The target is a Fido domain-containing protein. Its site is a largely helical surface, with a hydrophobic center and a polar, mostly acidic rim.

Target sequence: MSLISSTFVIAVHDEILLQTGVGRTGCHIEKLESVLSRIDQQMYYSNVSDIFEIAAWFGIAISKGHAFVDGNKRTGLAVMLTYLEIQGVTIQEQTGLDDLMVDIVESQEEHELLAKIVAEFLYELSII

Starting minibinder, 64 residues: NSRRRWMAILFNVLRKVKEGVIEALEEELEEETDEEVAEELEEIIEIWEGAKERNDEGEERFLQ

Computed backbone of the complex, before any changes:
């Protein structure tokens, strides 16, 4: 919960743009904090303790939350993976993750169902 | 191989940011005088060091 702070997310975002050279910088801090608060609310109200489902919420909320001018999708991916690493998980098949993030951003599914779908995909990547 | 290039960048980004987090936490630990808070900081540092190790493991598998 507190291990993924807004400061951390901004640092990831800024470093992605620096190393790739693609995208405009800029962050709406209050929107980012609202995005992260919404993740905490999901864990609390929905009794979500599955680490893959929580990771999925980070990916969904950050990529679709529009807190950054550019790089929301890439930042969402990076933070999702960091959460899993913090929980002791190494994702073993990472080549499909860009396609996953496109599917997340384009999805019309309600976020609770989408999080479960993404969680299953992440779990399958972790055991191969 | 733009996909492979992006993945290599992602591993490096995450390593660099995790190192920054660990360094900041180690600085906080050096200044901390409350033993309970210091123990919490040490546990948090261990968590982030473990995350960095898993990032390195993922990178090694990717490069094979």
């Amino acid at each position: 919960m507190s291990l993924i702070s807004s400061t951390f997310v901004i640092a990831v975002h800024d470093e992605i743009l620096l190393q790739t050279g693609v995208g405009r910088t800029g962050c709406h801090i209050e929107k980012l904090e609202s995005v992260l608060s919404r993740i905490d609310q999901q864990m609390y109200y929905s009794n979500v303790s599955d680490i893959f489902e929580i990771a999925a919420w980070f990916g969904i909320a950050i990529s679709k939350g529009h807190a950054f001018v550019d790089g929301n999708k890439r930042t969402g991916l990076a933070v999702m993976l960091t959460y899993l690493e913090i929980q002791g998980v190494t994702i073993q098949e990472q080549t499909g993750l860009d396609d996953l993030m496109v599917d997340i951003v384009e999805s019309q599914e309600e976020h609770e169902l989408l999080a479960k779908i993404v969680a299953e995909f992440l779990y399958e990547l972790s055991i191969i | 191989n733009s996909r492979r290039r992006w993945m290599a960048i992602l591993f490096n980004v995450l390593r660099k940011v995790k190192e920054g987090v660990i360094e900041a936490l180690e600085e906080e630990l050096e200044e901390e005088t409350d033993e309970e808070v210091a123990e919490e900081l040490e546990e948090i540092i261990e968590i982030w060091e473990g995350a960095k190790e898993r990032n390195d493991e993922g990178e090694e598998r990717f490069l094979q």

All structures and binding effects here are model predictions, and experiments might show something different.

Binder helix 1 lays Leu10, Val13, Leu14 and Val17 across the site, while its Lys16 and Lys18 pair with target Glu15 and Glu85. Helix 2 covers the adjoining surface, from target Leu3 and Ile86 to the loop carrying Gln92. Each step modifies the reference, the best design so far, which is initially the starting design.

## Step 1: N12D

N12D may leave the binder about as potent at binding as the reference, and it is not kept. Binder Asn12 hydrogen-bonds to target Gln19, whereas aspartate only grazes it. That bond seems to contribute little.

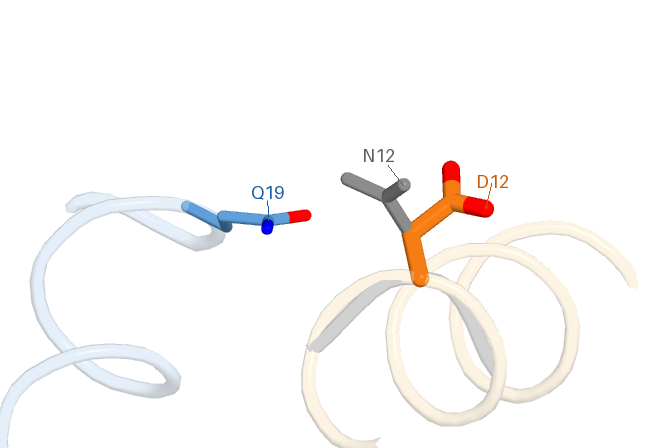
N12D beside target Gln19, with the old side chain gray, the new one orange and the target residue blue. In every panel, a dashed line is a polar contact in that particular model; the text goes by what most predictions agree on, which may be fewer bonds.

## Step 2: W6K+W48M

Engineered into the reference, W6K+W48M is predicted to loosen binding greatly, and is dropped. Binder Trp6 covers target Ile16, Thr20 and Arg74 and hydrogen-bonds to Asp98. Binder Trp48 lies against target Leu3, Phe8, Thr82 and Ile86. The variant has no reliable placement. Losing two broad rings plausibly costs packing, but their effects cannot be separated.

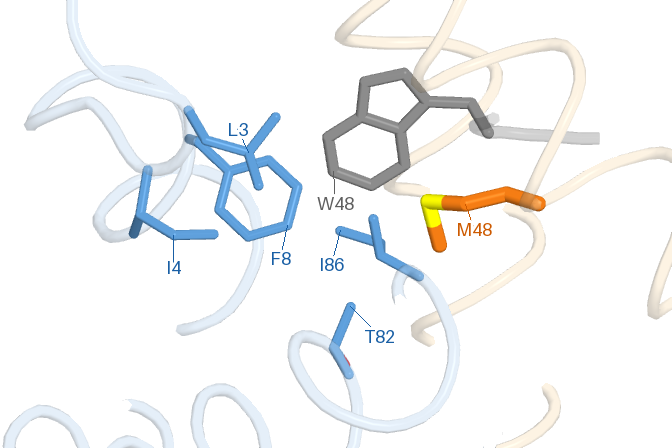
W48M among target Leu3, Phe8, Thr82 and Ile86.

## Step 3: R61N

Per the model, R61N probably impairs recognition severely, so the reference stands. Binder Arg61 rests against target Gln92 and hydrogen-bonds to it, while asparagine holds no lasting contact. Binder Trp6 also loses its bond to target Asp98, and binder Arg54 its contact with target Val89. A short polar side chain may be unable to support this end of the interface.

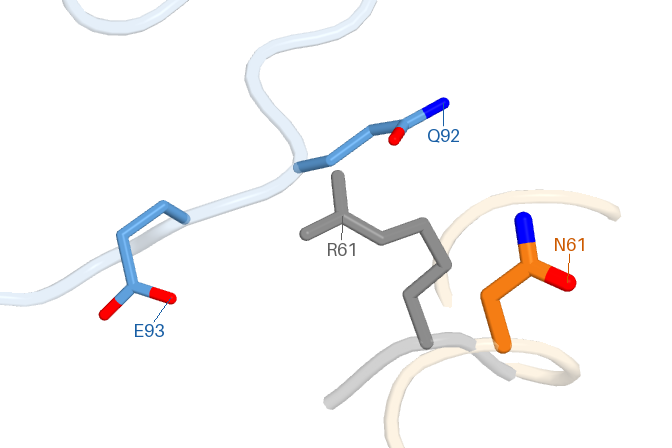
R61N near target Gln92 and Glu93.

## Step 4: K16R+I47F

The computed verdict on K16R+I47F is strongly detrimental, and neither change stays. In the reference, binder Lys16 pairs with target Glu15, and binder Ile47 fits against target Leu3 and Ile86. Arginine keeps the charge, so crowding by phenylalanine is one possibility, but there is no trustworthy complex to check.

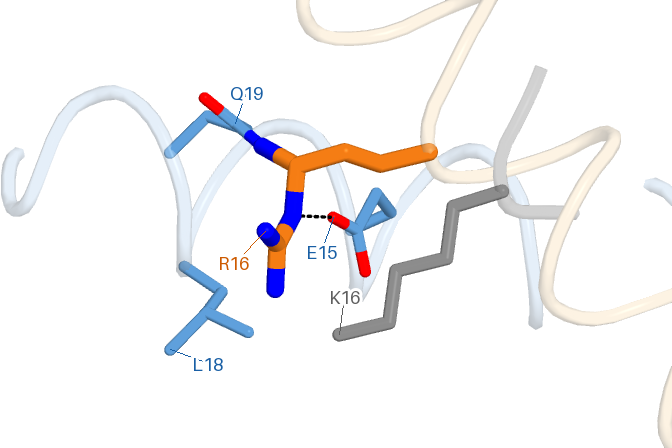
K16R near target Glu15, Leu18 and Gln19.

## Step 5: I47L+A51L+R54D

The I47L+A51L+R54D variant is expected to lose much affinity and is set aside. Binder Ile47 and Ala51 both touch target Ile86, and binder Arg54 hydrogen-bonds to the backbone of target Glu85. The new arrangement is unresolved. Altered packing and an acid placed near that glutamate could both contribute.

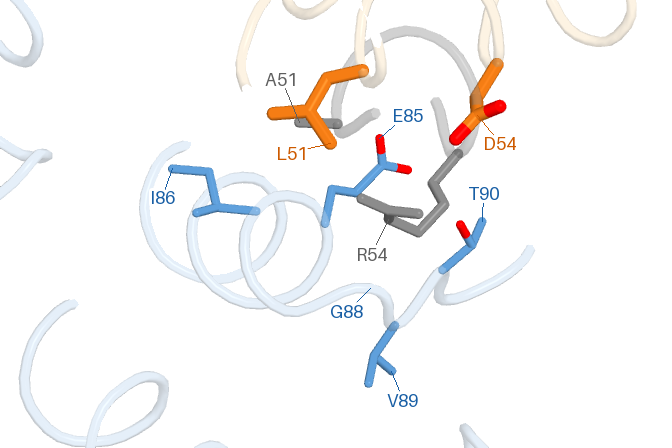
R54D and A51L beside target Glu85, Ile86, Gly88 and Val89.

## Step 6: I44L+A51Q+R61A

I44L+A51Q+R61A is evaluated for binding, and the predicted call is strongly unfavorable, leaving the reference unchanged. Binder Ile44 meets target Leu3, binder Ala51 sits against target Glu85 and Ile86, and binder Arg61 holds target Gln92. No convincing binding mode emerges. Glutamine may crowd position 51, and alanine may fall short of the loop.

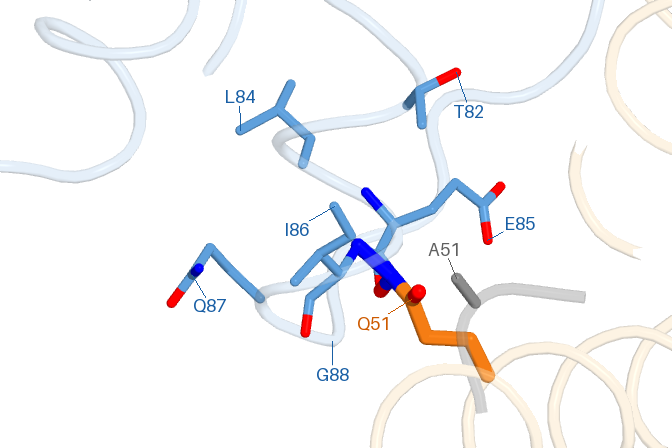
A51Q near target Thr82, Glu85 and Ile86.

## Step 7: V17W

V17W may render the binder far less potent at binding than the reference, and is discarded. Binder Val17 nestles among target Phe8, Ala11, Val12 and Glu15. The model cannot place the variant with confidence, plausibly because an indole is too large for a space that suits valine.

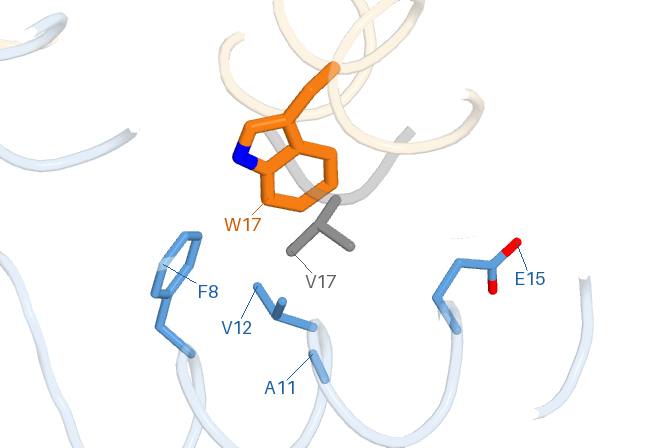
V17W laid onto the earlier design's pose, with target Phe8, Ala11, Val12 and Glu15.

## Step 8: W6N+L14F+K18N

Built into the reference, W6N+L14F+K18N sharply loosens modelled binding and is not adopted. It removes the binder's Trp6 ring, enlarges its Leu14 against target Val12 and Ala78, and takes away the charge that pairs with target Glu85. Any of these could matter, and the variant's contacts are too uncertain to say which.

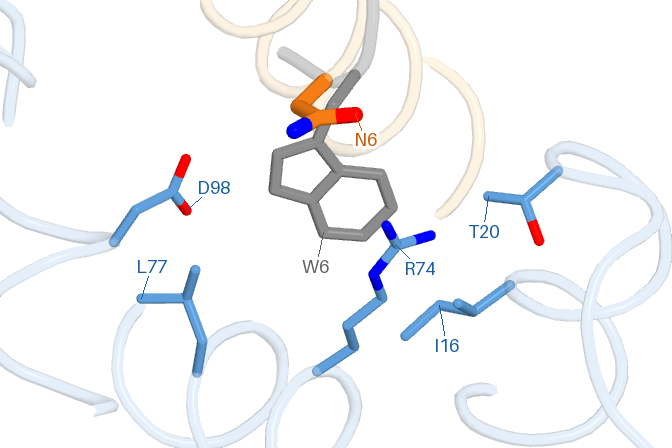
W6N among target Ile16, Thr20, Arg74 and Asp98.

## Step 9: R54P

Per the model, R54P probably damages recognition badly, so arginine stays. Besides bonding to the target backbone, binder Arg54 lies along target Glu85, Gly88 and Val89. The variant finds no dependable pose. Proline cannot donate that hydrogen bond and may also distort helix 2.

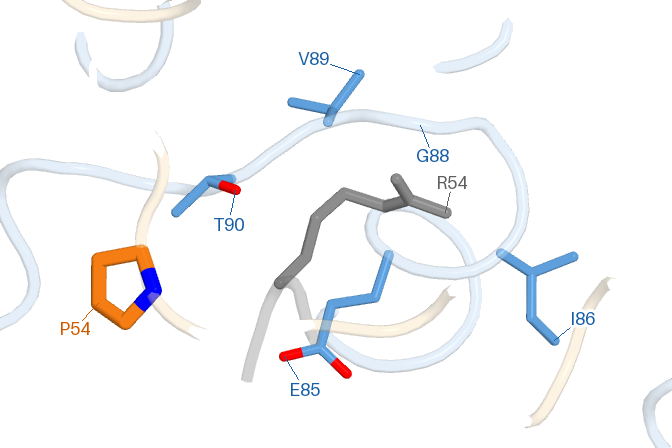
R54P laid onto the earlier design's pose, near target Glu85, Gly88 and Val89.

## Step 10: V13H

The predicted verdict on V13H is strongly detrimental, and the reference holds. Binder Val13 fits against target Glu15, Ile16 and Gln19. With histidine the docking is uncertain, which suggests that a larger, more polar ring suits this close approach of helices poorly.

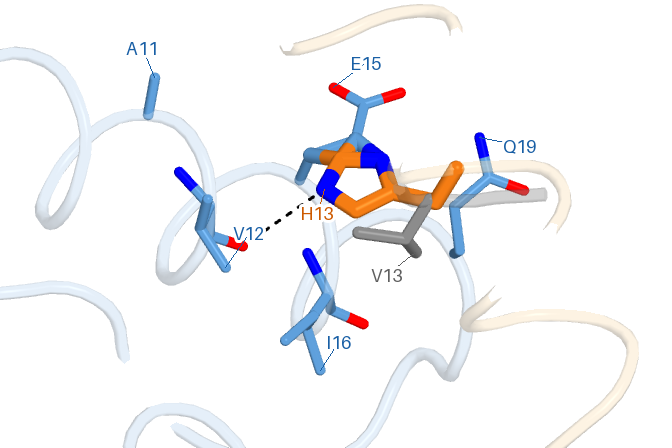
V13H among target Val12, Glu15, Ile16 and Gln19.

## Step 11: V17F+K18D+R61L

The V17F+K18D+R61L variant is expected to lose a great deal of affinity and is dropped. No credible complex is available. Phenylalanine may overfill the space of binder Val17, as suspected for tryptophan, and binder Asp18 would turn the salt bridge to target Glu85 into repulsion. The effect of binder Leu61 opposite target Gln92 cannot be read here.

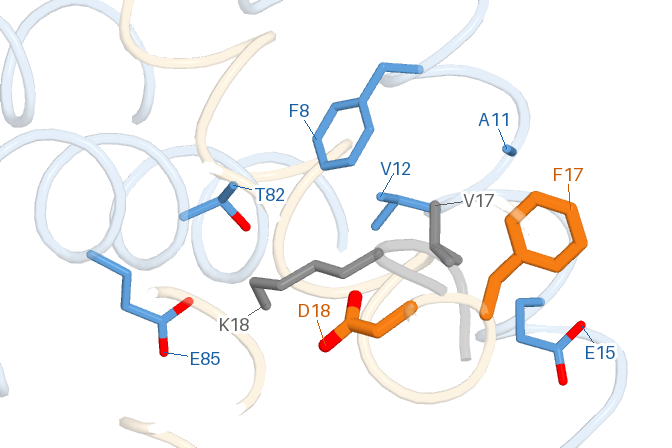
V17F and K18D laid onto the earlier design's pose, with target Phe8, Val12, Glu15 and Glu85.

## Step 12: R3K+F62L

R3K+F62L is evaluated for binding, and the computed call is strongly favorable. It becomes the reference. Binder Arg3 only skims target Thr95, Asp98 and Asp99, whereas lysine forms a salt bridge with Asp99. Binder Phe62 has no stable contact, whereas leucine settles against target Gln94.

The backbone of binder Gly58 also gains a hydrogen bond to that glutamine, and binder Leu10 reaches target Ile16, though binder Trp6 loses its bond to target Asp98. The pair may secure both ends of the binder chain, with neither change separately credited.

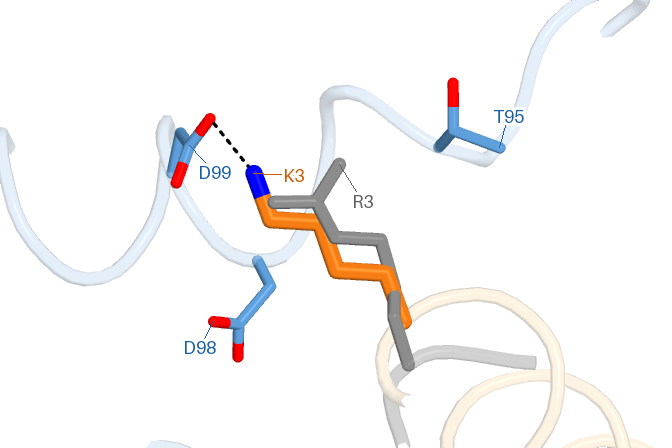
R3K beside target Thr95, Asp98 and Asp99.

## Step 13: K3T+K18F+R61V

K3T+K18F+R61V may render the binder less potent at binding than the reference, and is not kept. Binder Phe18 gains packing against target Phe8 and Thr82, but the salt bridges to target Glu85 and Asp99 disappear, and binder Val61 scarcely reaches target Gln92. Binder Leu10, Phe11 and Leu14 also shed contacts. These losses may outweigh anything the ring offers.

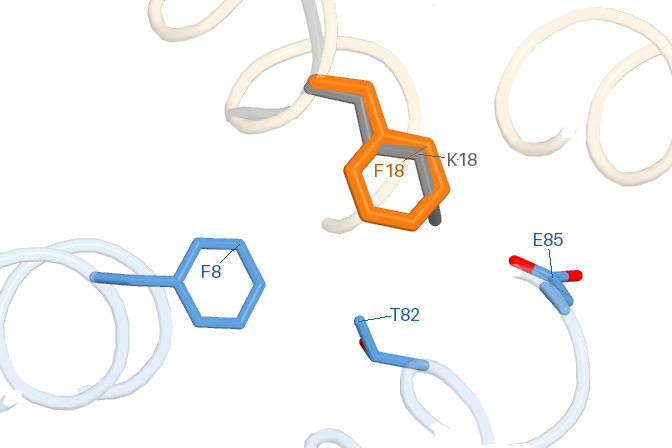
K18F near target Phe8, Thr82 and Glu85.

## Step 14: K18Y

Engineered into the reference, K18Y tightens predicted binding and is carried forward. Binder Tyr18 gives up lysine's salt bridge, but lies against target Phe8 and Thr82 and hydrogen-bonds to Thr82 and Glu85. Its ring and hydroxyl seem to suit this boundary between hydrophobic and polar surface.

Binder Phe11 and Leu14 now meet target Leu81, and binder Asn55 meets target Glu85. Binder Leu10 and Leu14 lose target Ile16 and Ala78, respectively.

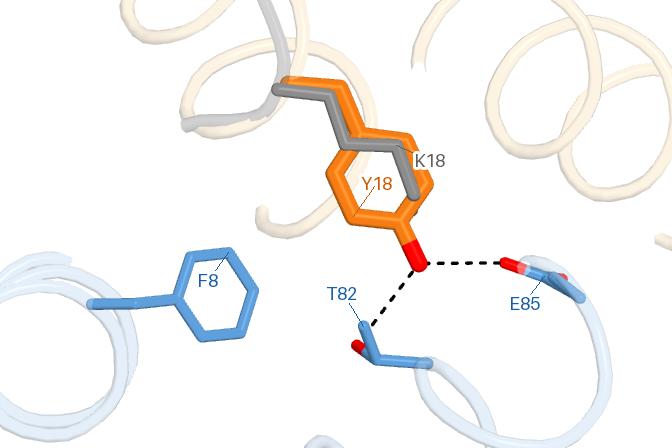
K18Y near target Phe8, Thr82 and Glu85.

## Step 15: W6M+L10I+R61L

Per the model, W6M+L10I+R61L probably enhances recognition, and all three changes enter the reference. Binder Ile10 keeps target Leu77 and Ala78 and adds Ile16, while binder Met6 retains only target Arg74. Binder Leu61 stays against target Gln92 without arginine's hydrogen bonds. Binder Met7 and Leu14 gain target Leu77 and Ala78, respectively. Closer central packing may compensate for the lost contacts, although no single change is isolated.

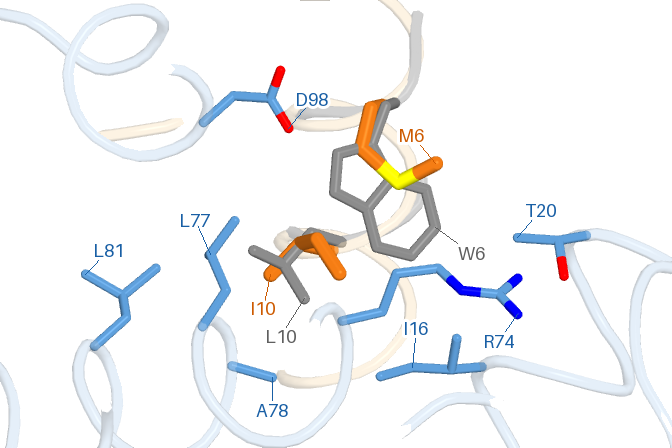
L10I and W6M among target Ile16, Arg74, Leu77 and Ala78.

## Step 16: L14E+K16R+N55T

The modelled verdict on L14E+K16R+N55T is strongly detrimental, and it is discarded. Binder Leu14 sits among target Val12, Ala78 and Leu81, where burying a glutamate is probably costly. The other changes alter partners of target Glu15 and Glu85, and without a reliable structure they cannot be cleared.

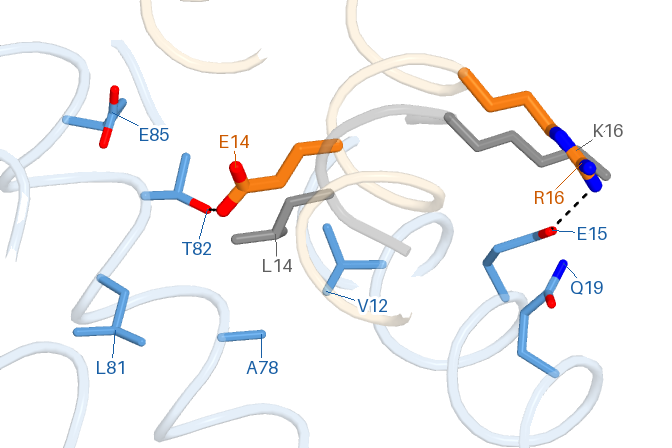
L14E and K16R with target Val12, Glu15, Ala78 and Leu81.

## Step 17: N55E+L61R

The N55E+L61R variant is expected to lose affinity, so the reference stays. Binder Glu55 touches target Glu85 as asparagine does, but brings like charges together, a plausible penalty. Binder Arg61 gives up leucine's packing on target Gln92 without recovering its earlier hydrogen bonds. Helix 1 contacts also shift: binder Met6 gains target Thr20, while binder Met7 and Phe11 leave target Gln94.

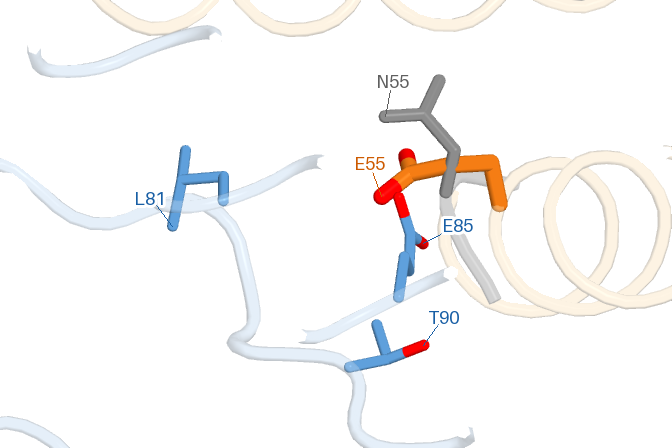
N55E near target Leu81, Glu85 and Thr90.

## Step 18: K16A+R54K

K16A+R54K is evaluated for binding, and the predicted call is roughly neutral, so it is not adopted. Binder Ala16 still touches target Glu15 without the salt bridge. Binder Lys54 keeps target Glu85 and Gly88 but loses Val89 and the backbone hydrogen bond. Binder Asn12 also loses its bond to target Gln19. These polar links appear dispensable here.

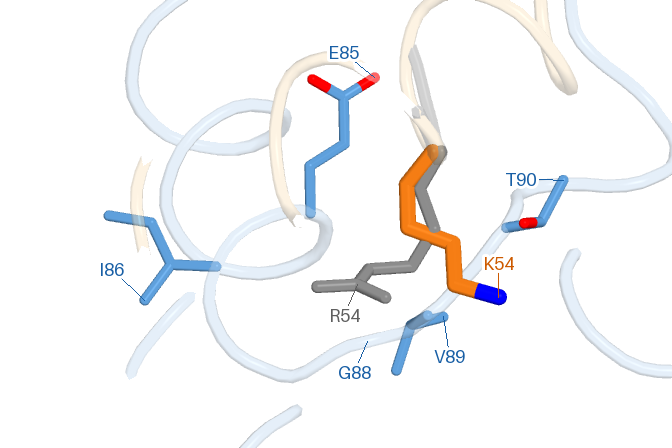
R54K beside target Glu85, Gly88 and Val89.

## Resulting design and target preferences

The best design comes from step 15 and carries R3K+W6M+L10I+K18Y+R61L+F62L. It ranks far above the start, with a confidently predicted interface.

Final sequence: NSKRRMMAIIFNVLRKVYEGVIEALEEELEEETDEEVAEELEEIIEIWEGAKERNDEGEELLLQ

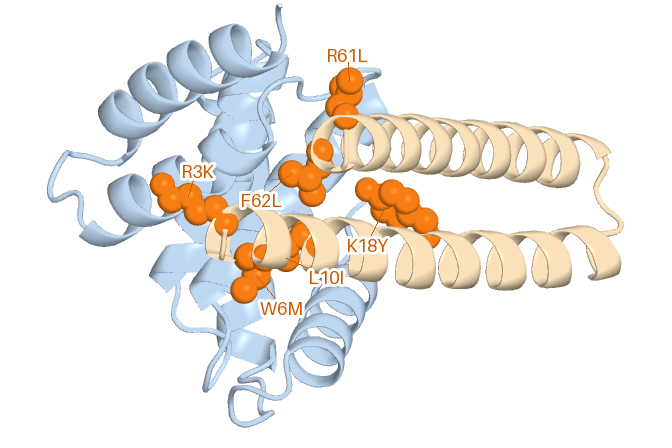
The final complex, with the target pale blue, the binder pale orange and side chains that differ from the start as orange spheres.

The predictions favor a compact aliphatic core on binder helix 1: Ile10, Val13, Leu14 and Val17, facing target Val12, Ile16, Leu77, Ala78 and Leu81. At binder position 18 they favor tyrosine, which both packs and hydrogen-bonds, and is the only gain traced to a single change. On helix 2, Ile47, Trp48 and the small Ala51 cover the patch around target Ile86, though these were altered only in combinations.

At the edges, the favored combinations have binder Lys3 opposite target Asp99, binder Met6 against target Arg74, and leucines at binder positions 61 and 62 against target Gln92 and Gln94. Packing at position 61 seems to matter more than charge, and the polar bonds from binder positions 12, 16 and 54 look optional.

The predictions disfavor rings at binder positions 13 and 17, proline at 54 and asparagine at 61. Less directly, they argue against burying a charge at 14 or placing acids at 18, 54 or 55, next to target Glu85.